# A minibinder against a Bacillales phage tail protein

The target is a phage tail protein from Bacillales, possibly a single domain of it.

Target sequence: MHETLLIKHAVGGRTFVDSDHQQVTYQAEPAEGNRWSFEVQNPPEKELEELLKWRSELNVFLFRHYGEEQPTVKIWFYVQDDTVKYDKAKHTLTFAARSSIEYVPQQFGYKL

Starting binder sequence: SLRRDIEEFARILSSGSASESELRRRLKRILRKYGYRVNADPLFELAMEIVEEYRKDGGDAAGFVAEAMLEVLEAN

Computed backbone of the complex, before any changes:
């Protein structure tokens, strides 16, 4: 299983974090009530100012790739904007999601 | 463009100003216009789930919905 974290601006779709194309590490921890907490190490500095400016408009996804035997699973997260914080000393971005929606894009396609 | 059509759909959906049946027909027309072989009904249900999450806080979901729908369409 290979997992990708994607953080985008909800308006216009600018990508702030893409763990598949950047040297970014992260931890995403599920909690009670479909909640999640996130820690992102070394987010791209060139995107950081805009990410924090638009913290109330972040669209966050996890993509889980299971190879050819299982379809990719995507998880959308409702981010609590008042939890979005950046620690300069640790170069660490943290935030929480109060809920998540899991979906499987391949299940939306028609079978041929 | 597809992005603009999906963004407009999401705005109308989030506003609550149109009937569900009208919105489902609109989504089907968008998918047909751009040749997507995606079942509109589960895509609509995903969009509504996101809208309902934001309505709990009185927020506007339009941008969040549009990007999630575009991510689904990218996979198909």
């Amino acid at each position: 299983m290979h997992e990708t974290l994607l953080i985008k601006h909800a308006v216009g779709g600018r990508t702030f974090v893409d763990s598949d194309h950047q040297q970014v590490t992260y931890q995403a921890e599920p909690a009670e009530g479909n909640r999640w907490s996130f820690e992102v190490q070394n987010p791209p500095e060139k995107e950081l100012e805009e990410l924090l400016k638009w913290r109330s408009e972040l669209n966050v996804f996890l993509f889980r790739h299971y190879g050819e035997e299982q379809p990719t699973v995507k998880i959308w997260f409702y981010v609590q904007d008042d939890t979005v914080k950046y620690d300069k000393a640790k170069h660490t971005l943290t935030f929480a999601a109060r809920s998540s929606i899991e979906y499987v894009p391949q299940q939306f396609g028609y079978k041929l | 463009s597809l992005r603009r059509d999906i963004e407009e759909f999401a705005r109308i959906l989030s506003s609550g100003s149109a009937s569900e049946s009208e919105l489902r027909r609109r989504l089907k027309r968008i998918l047909r216009k751009y040749g997507y072989r995606v079942n509109a009904d589960p895509l609509f249900e995903l969009a509504m789930e996101i809208v309902e999450e934001y309505r709990k806080d009185g927020g506007d979901a339009a941008g969040f919905v549009a990007e999630a729908m575009l991510e689904v369409l990218e996979a198909n």

All structures here are predicted, and every effect on binding reflects a computed assessment of the interface rather than a measurement.

## Helix 1 and the contacts with target F61 and F108

Round 1 makes the mutation R3Y in helix 1 of the binder, and it is predicted to be neutral. The original arginine lies close to target K8, placing positive charges side by side. Tyrosine removes that pairing but finds no steady partner on the target.

Elsewhere, binder R37 gains contact with target Y110, while binder F64 and E67 lose hydrogen bonds to target N59 and G13, respectively, and E67 also leaves target A10. Either the repulsion matters little or these losses offset its removal. The starting sequence remains the working design, against which the next mutation is judged.

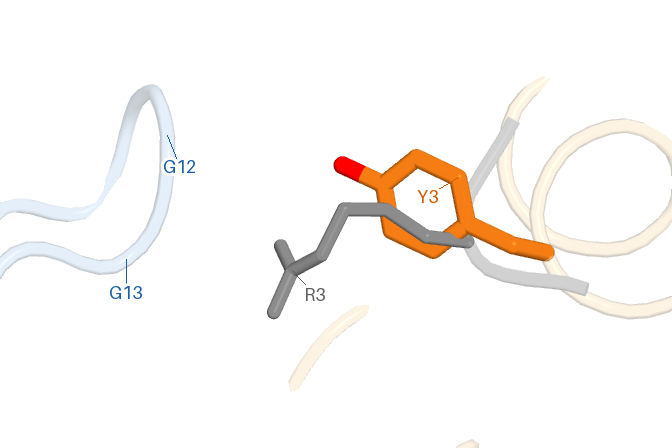
Binder mutation R3Y with target G12 and G13, showing the old side chain in gray, the new one in orange and the target's residues in blue. Dashes in these pictures mark polar contacts in a single prediction; the text follows the consensus of the predictions, so the two can differ.

Round 2 tries A68M in helix 4, which scores about level with the working design. The small alanine rests against target F61, whereas the longer, flexible methionine lies against target Y103. Binder R37 again picks up target Y110, and binder E67 loses its hydrogen bond to the backbone of target G13. Position 68 appears to have room for a larger nonpolar side chain, but methionine may simply trade one aromatic neighbor for another. Alanine stays.

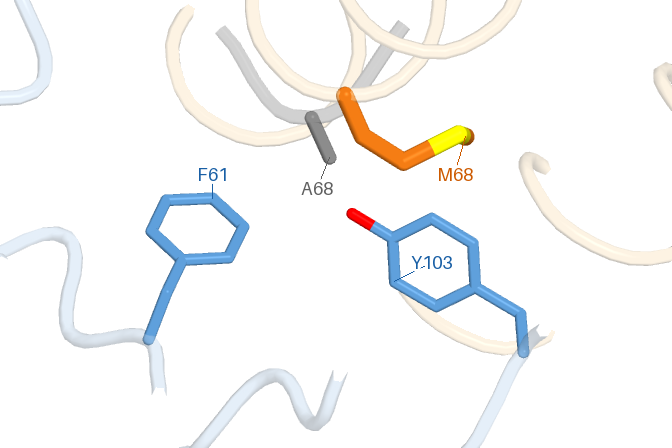
Binder mutation A68M, shown with target F61 and Y103.

In round 3, P42M near the start of helix 3 leaves computed binding essentially unchanged. Proline and methionine both sit against the ring of target F108, so the local nonpolar contact survives a considerable change in shape. Nearby, binder R37 shifts from target L112 to Y110, while binder E67 loses its contact with target A10 and its hydrogen bond to target G13. The mutation is not carried forward.

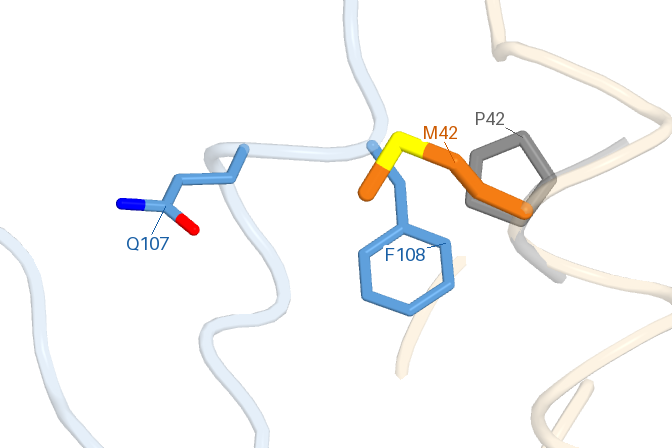
Binder mutation P42M beside target Q107 and F108.

## Helices 3 and 4 against the target's strands

Round 4 introduces Y54W in helix 3, and the variant scores below the working design. Binder Y54 nestles against target W76 and Y78, forming an aromatic cluster on the target's strands. With tryptophan, the model cannot place the binder reliably, so there are no new contacts to read. Tryptophan is also aromatic, but it is wider and lacks the hydroxyl, which suggests that this site depends on the particular shape of tyrosine. Y54 is retained.

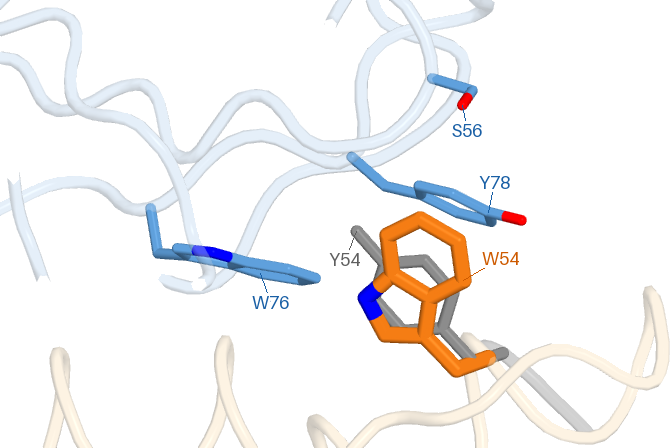
Binder mutation Y54W with target S56, W76 and Y78.

With D57I, further along helix 3, the modelled interaction gets weaker in round 5. The aspartate touches target Y78, forms a hydrogen bond with it and makes a salt bridge to target R98. Isoleucine has neither a charge nor a side-chain group that can hydrogen bond. The variant's binding arrangement is uncertain, but the loss of this polar pairing is a likely cause. The working design keeps D57.

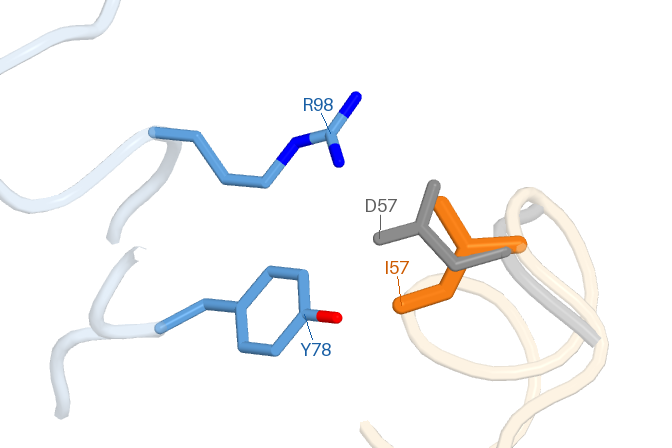
Binder mutation D57I, drawn with target Y78 and R98.

Round 6 returns to helix 4 with A68Q, which is predicted to be deleterious. Alanine contacts target F61, while the glutamine variant yields no dependable structure of the complex. Size alone is an unlikely explanation, because the similarly long methionine is tolerated here. More plausibly, a polar amide suits this aromatic patch poorly, since burying it means giving up hydrogen bonds to water. The mutation is dropped.

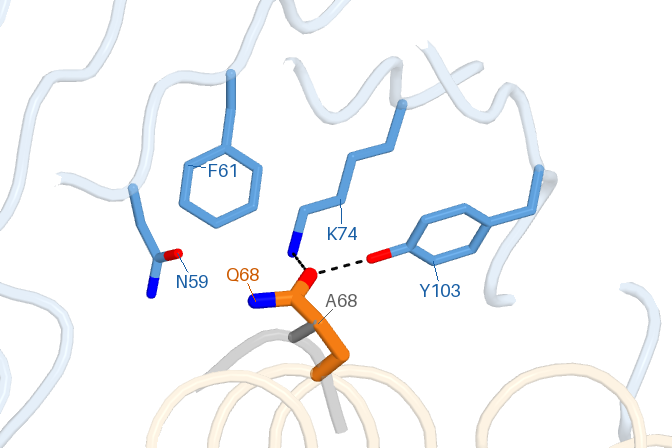
Binder mutation A68Q among target N59, F61, K74 and Y103.

Round 7 tests E53D in helix 3 and comes out behind in the prediction. The glutamate lies along target W76 and hydrogen bonds to target S99. Aspartate keeps the charge but is shorter by a methylene group, and the model no longer settles on a trustworthy placement. The position probably needs glutamate's reach to cover the tryptophan ring and meet the serine at once. E53 stays in place.

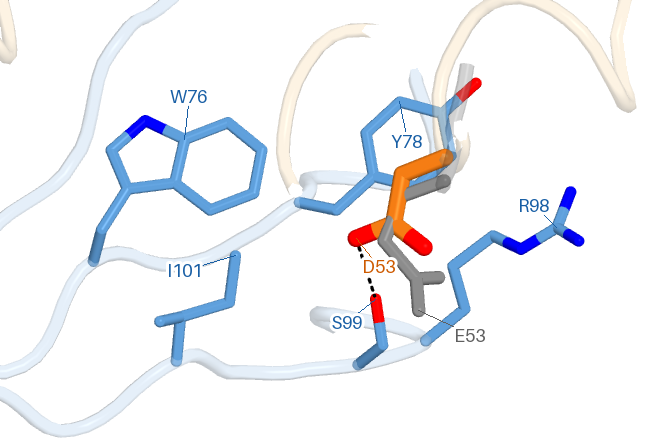
Binder mutation E53D with target W76, Y78, R98, S99 and I101.

## Around target F108, K74 and W76

Round 8 makes L43I in helix 3, with no appreciable effect on computed binding. Isoleucine touches target F108 just as leucine does, and the only other change is that binder V38, in the preceding loop, moves from target F108 to G109. Leucine and isoleucine share a volume and differ in where they branch, a difference this site seems to accept. The working design continues with leucine.

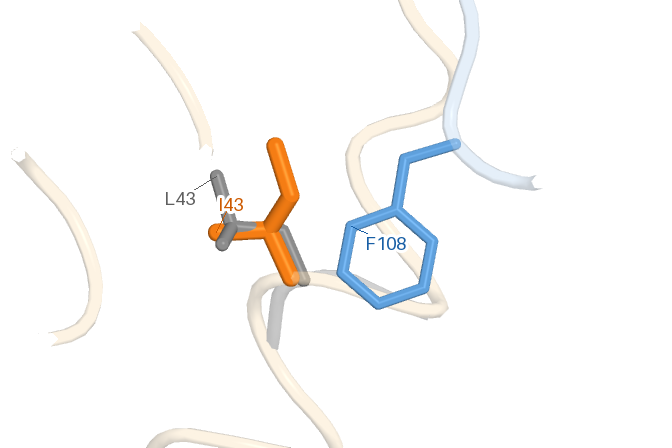
Binder mutation L43I next to target F108.

In round 9, E71D in helix 4 scores above the working design. The glutamate forms salt bridges with target K8 and K74, leans on target F61 and has a backbone-involving hydrogen bond with K74. The shorter aspartate gives up K8 and F61, but it keeps the salt bridge to K74, rests against that lysine and adds a hydrogen bond to target Y103. Elsewhere, binder R37 and E67 stop resting on target L112 and G13, respectively.

The shorter chain may hold its carboxylate in a better spot between the lysine and the tyrosine, with less flexibility to lose. The same substitution is unfavorable at position 53, so the preferred length seems to depend on where the partners lie. E71D joins the working design.

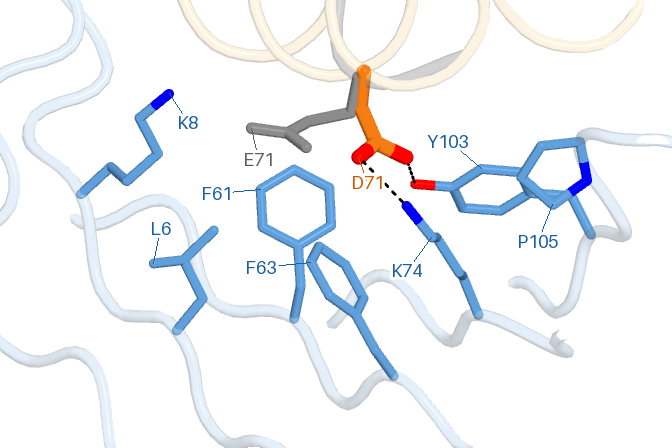
Binder mutation E71D with target residues including K8, F61, K74 and Y103.

Round 10 places I50N in the middle of helix 3, and computed binding goes down sharply. Isoleucine presses against target W76, whose broad ring is a natural partner for a branched hydrocarbon. The asparagine variant has no reliable docked structure, so its contacts are unknown. The size of the drop suggests that I50 belongs to the hydrophobic core of the interface, where an amide would be costly to bury. Isoleucine is kept.

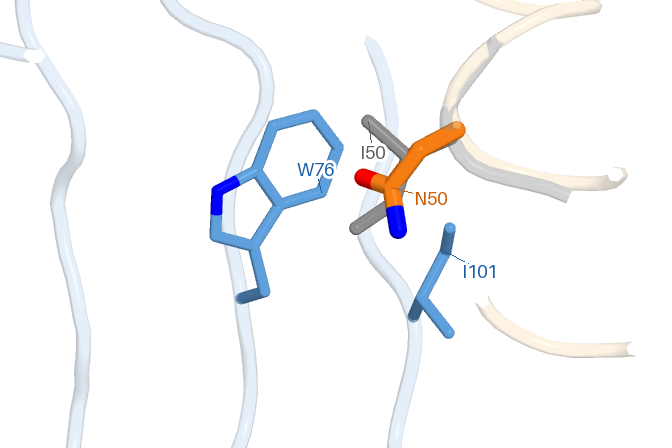
Binder mutation I50N, shown with target W76 and I101.

Round 11 revisits position 43 with L43F, which comes out behind in the prediction. Leucine sits firmly against target F108, but the new phenylalanine only grazes it. Since isoleucine is tolerated here in round 8, the site seems to favor a medium-sized aliphatic side chain, and a rigid, larger ring may be unable to turn toward its partner. Leucine remains.

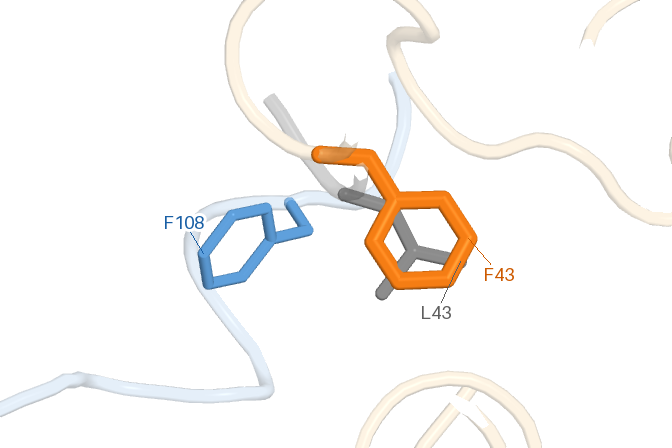
Binder mutation L43F with target F108.

## Helix 4 along target F61 and N59

Round 12 brings A68I to helix 4, and the modelled interaction gets stronger. In the working design, which now carries D71, the alanine only brushes target N59 and F61. Isoleucine reaches target F61, W76 and Y103 together. Binder V72 also gains contact with target P105, although binder E53 loses target W76 and binder E67 loses target A10.

A compact, branched, nonpolar side chain appears to fill this aromatic hollow in a way that small alanine, slender methionine and polar glutamine do not. That comparison needs some caution, because methionine and glutamine are tested only alongside E71. A68I is carried forward.

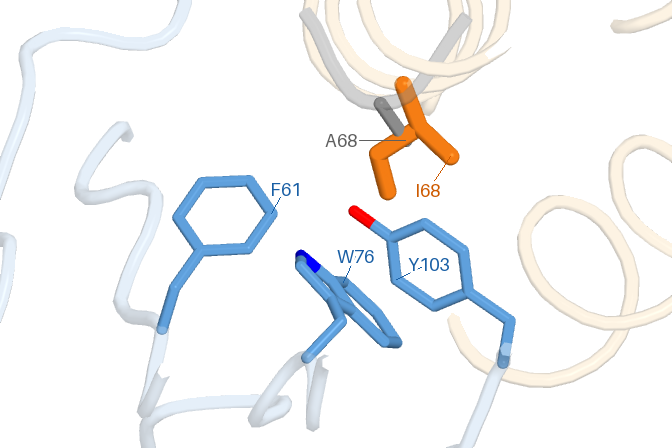
Binder mutation A68I with target F61, W76 and Y103.

In round 13, F64T, a turn earlier in helix 4, scores far above the working design. The phenylalanine spreads over target A10, E57, L58 and N59. Threonine keeps only N59 from that group, forming a hydrogen bond as well as lying against it, and it also meets target W76. Binder E53 regains its own contact with that tryptophan.

Threonine offers a hydroxyl and a methyl group, a combination that suits a site bordered by an amide and an aromatic ring. Removing the bulky phenyl group may also let the binder sit more snugly around target W76, though this mutation cannot separate the two effects. F64T enters the working design.

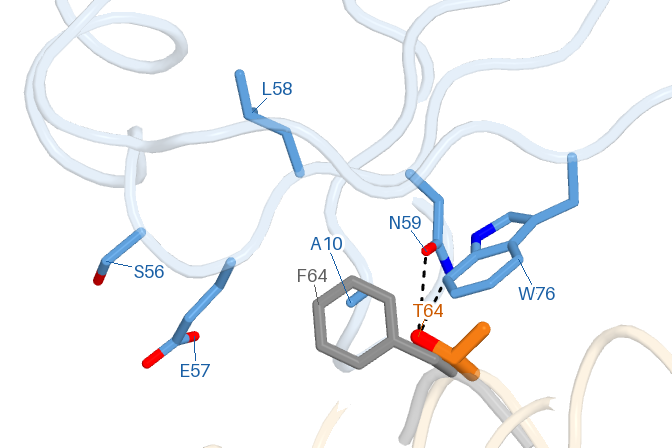
Binder mutation F64T with target A10, S56, E57, L58, N59 and W76.

Round 14 tries E67T on the same helix and is predicted to be neutral. In the starting design, this glutamate engages target K8, A10 and G13, but in the working design it has no lasting contact with the target. Threonine merely skims target A10 and F61. With little to lose and little gained, the position now looks peripheral, and E67 is left as it is.

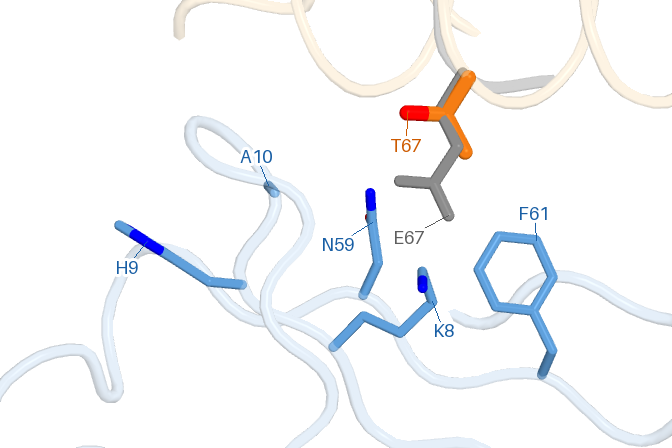
Binder mutation E67T with target K8, H9, A10, N59 and F61.

## The binder's loop and the start of helix 3

Round 15 makes R37H in the loop before helix 3, and computed binding holds about steady. Both arginine and histidine lie against target Y110, and both keep a hydrogen bond between the binder's main chain and that of Y110. Such a bond needs no particular side chain, which probably explains the tolerance. Elsewhere, binder E53 gains contact with target Y78 and binder N39 loses contact with target Y110. The mutation is not adopted.

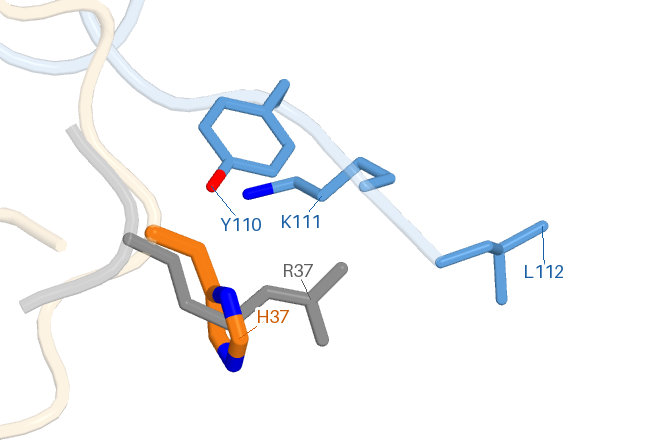
Binder mutation R37H alongside target Y110, K111 and L112.

In round 16, P42E scores about the same as the working design. Glutamate rests against target F108 as proline does, presumably through the hydrocarbon part of its side chain, while binder N39 loses a hydrogen bond to the backbone of F108. Together with the methionine result, this suggests a partly exposed position where a charged tip can stay in water. Proline is retained.

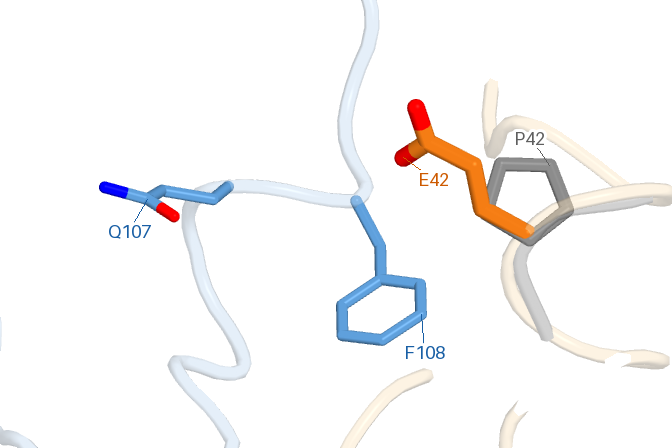
Binder mutation P42E beside target Q107 and F108.

## The interface as a whole

The highest-ranked design in the series carries E71D, A68I and F64T. It comes out far ahead of the starting design in the prediction, and its interface is modelled with confidence.

Final binder sequence: SLRRDIEEFARILSSGSASESELRRRLKRILRKYGYRVNADPLFELAMEIVEEYRKDGGDAAGTVAEIMLDVLEAN

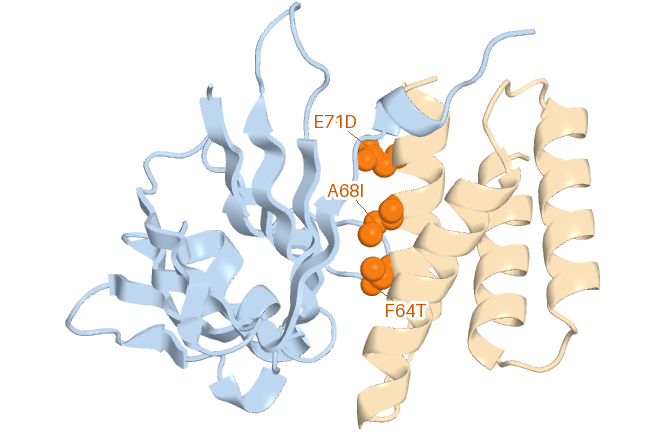
The whole final complex, with the target in pale blue, the binder in pale orange and the side chains changed by F64T, A68I and E71D as orange spheres.

The predictions favor a binder that covers the target's aromatic patch of F61, W76 and Y103 with branched nonpolar side chains. Isoleucine serves at binder positions 50 and 68, and tyrosine at 54 extends the coverage to target Y78. At position 64, they strongly prefer a small threonine, which can hydrogen bond to target N59, over phenylalanine.

Around this core, they favor acidic residues of a suitable length. Binder position 53 takes glutamate to reach target R98 and S99, position 57 takes aspartate for target Y78 and R98, and position 71 takes aspartate for target K74 and Y103. Beside target F108, either leucine or isoleucine suits binder position 43, while the binder's loop holds target F108 and Y110 through main-chain hydrogen bonds. Binder positions 3, 37, 42 and 67 tolerate the substitutions tried.

For predicted binding, the changes to avoid are polar amides at binder positions 50 and 68, larger aromatic side chains at 43 and 54, a shortened acid at 53 and a hydrocarbon in place of the acid at 57.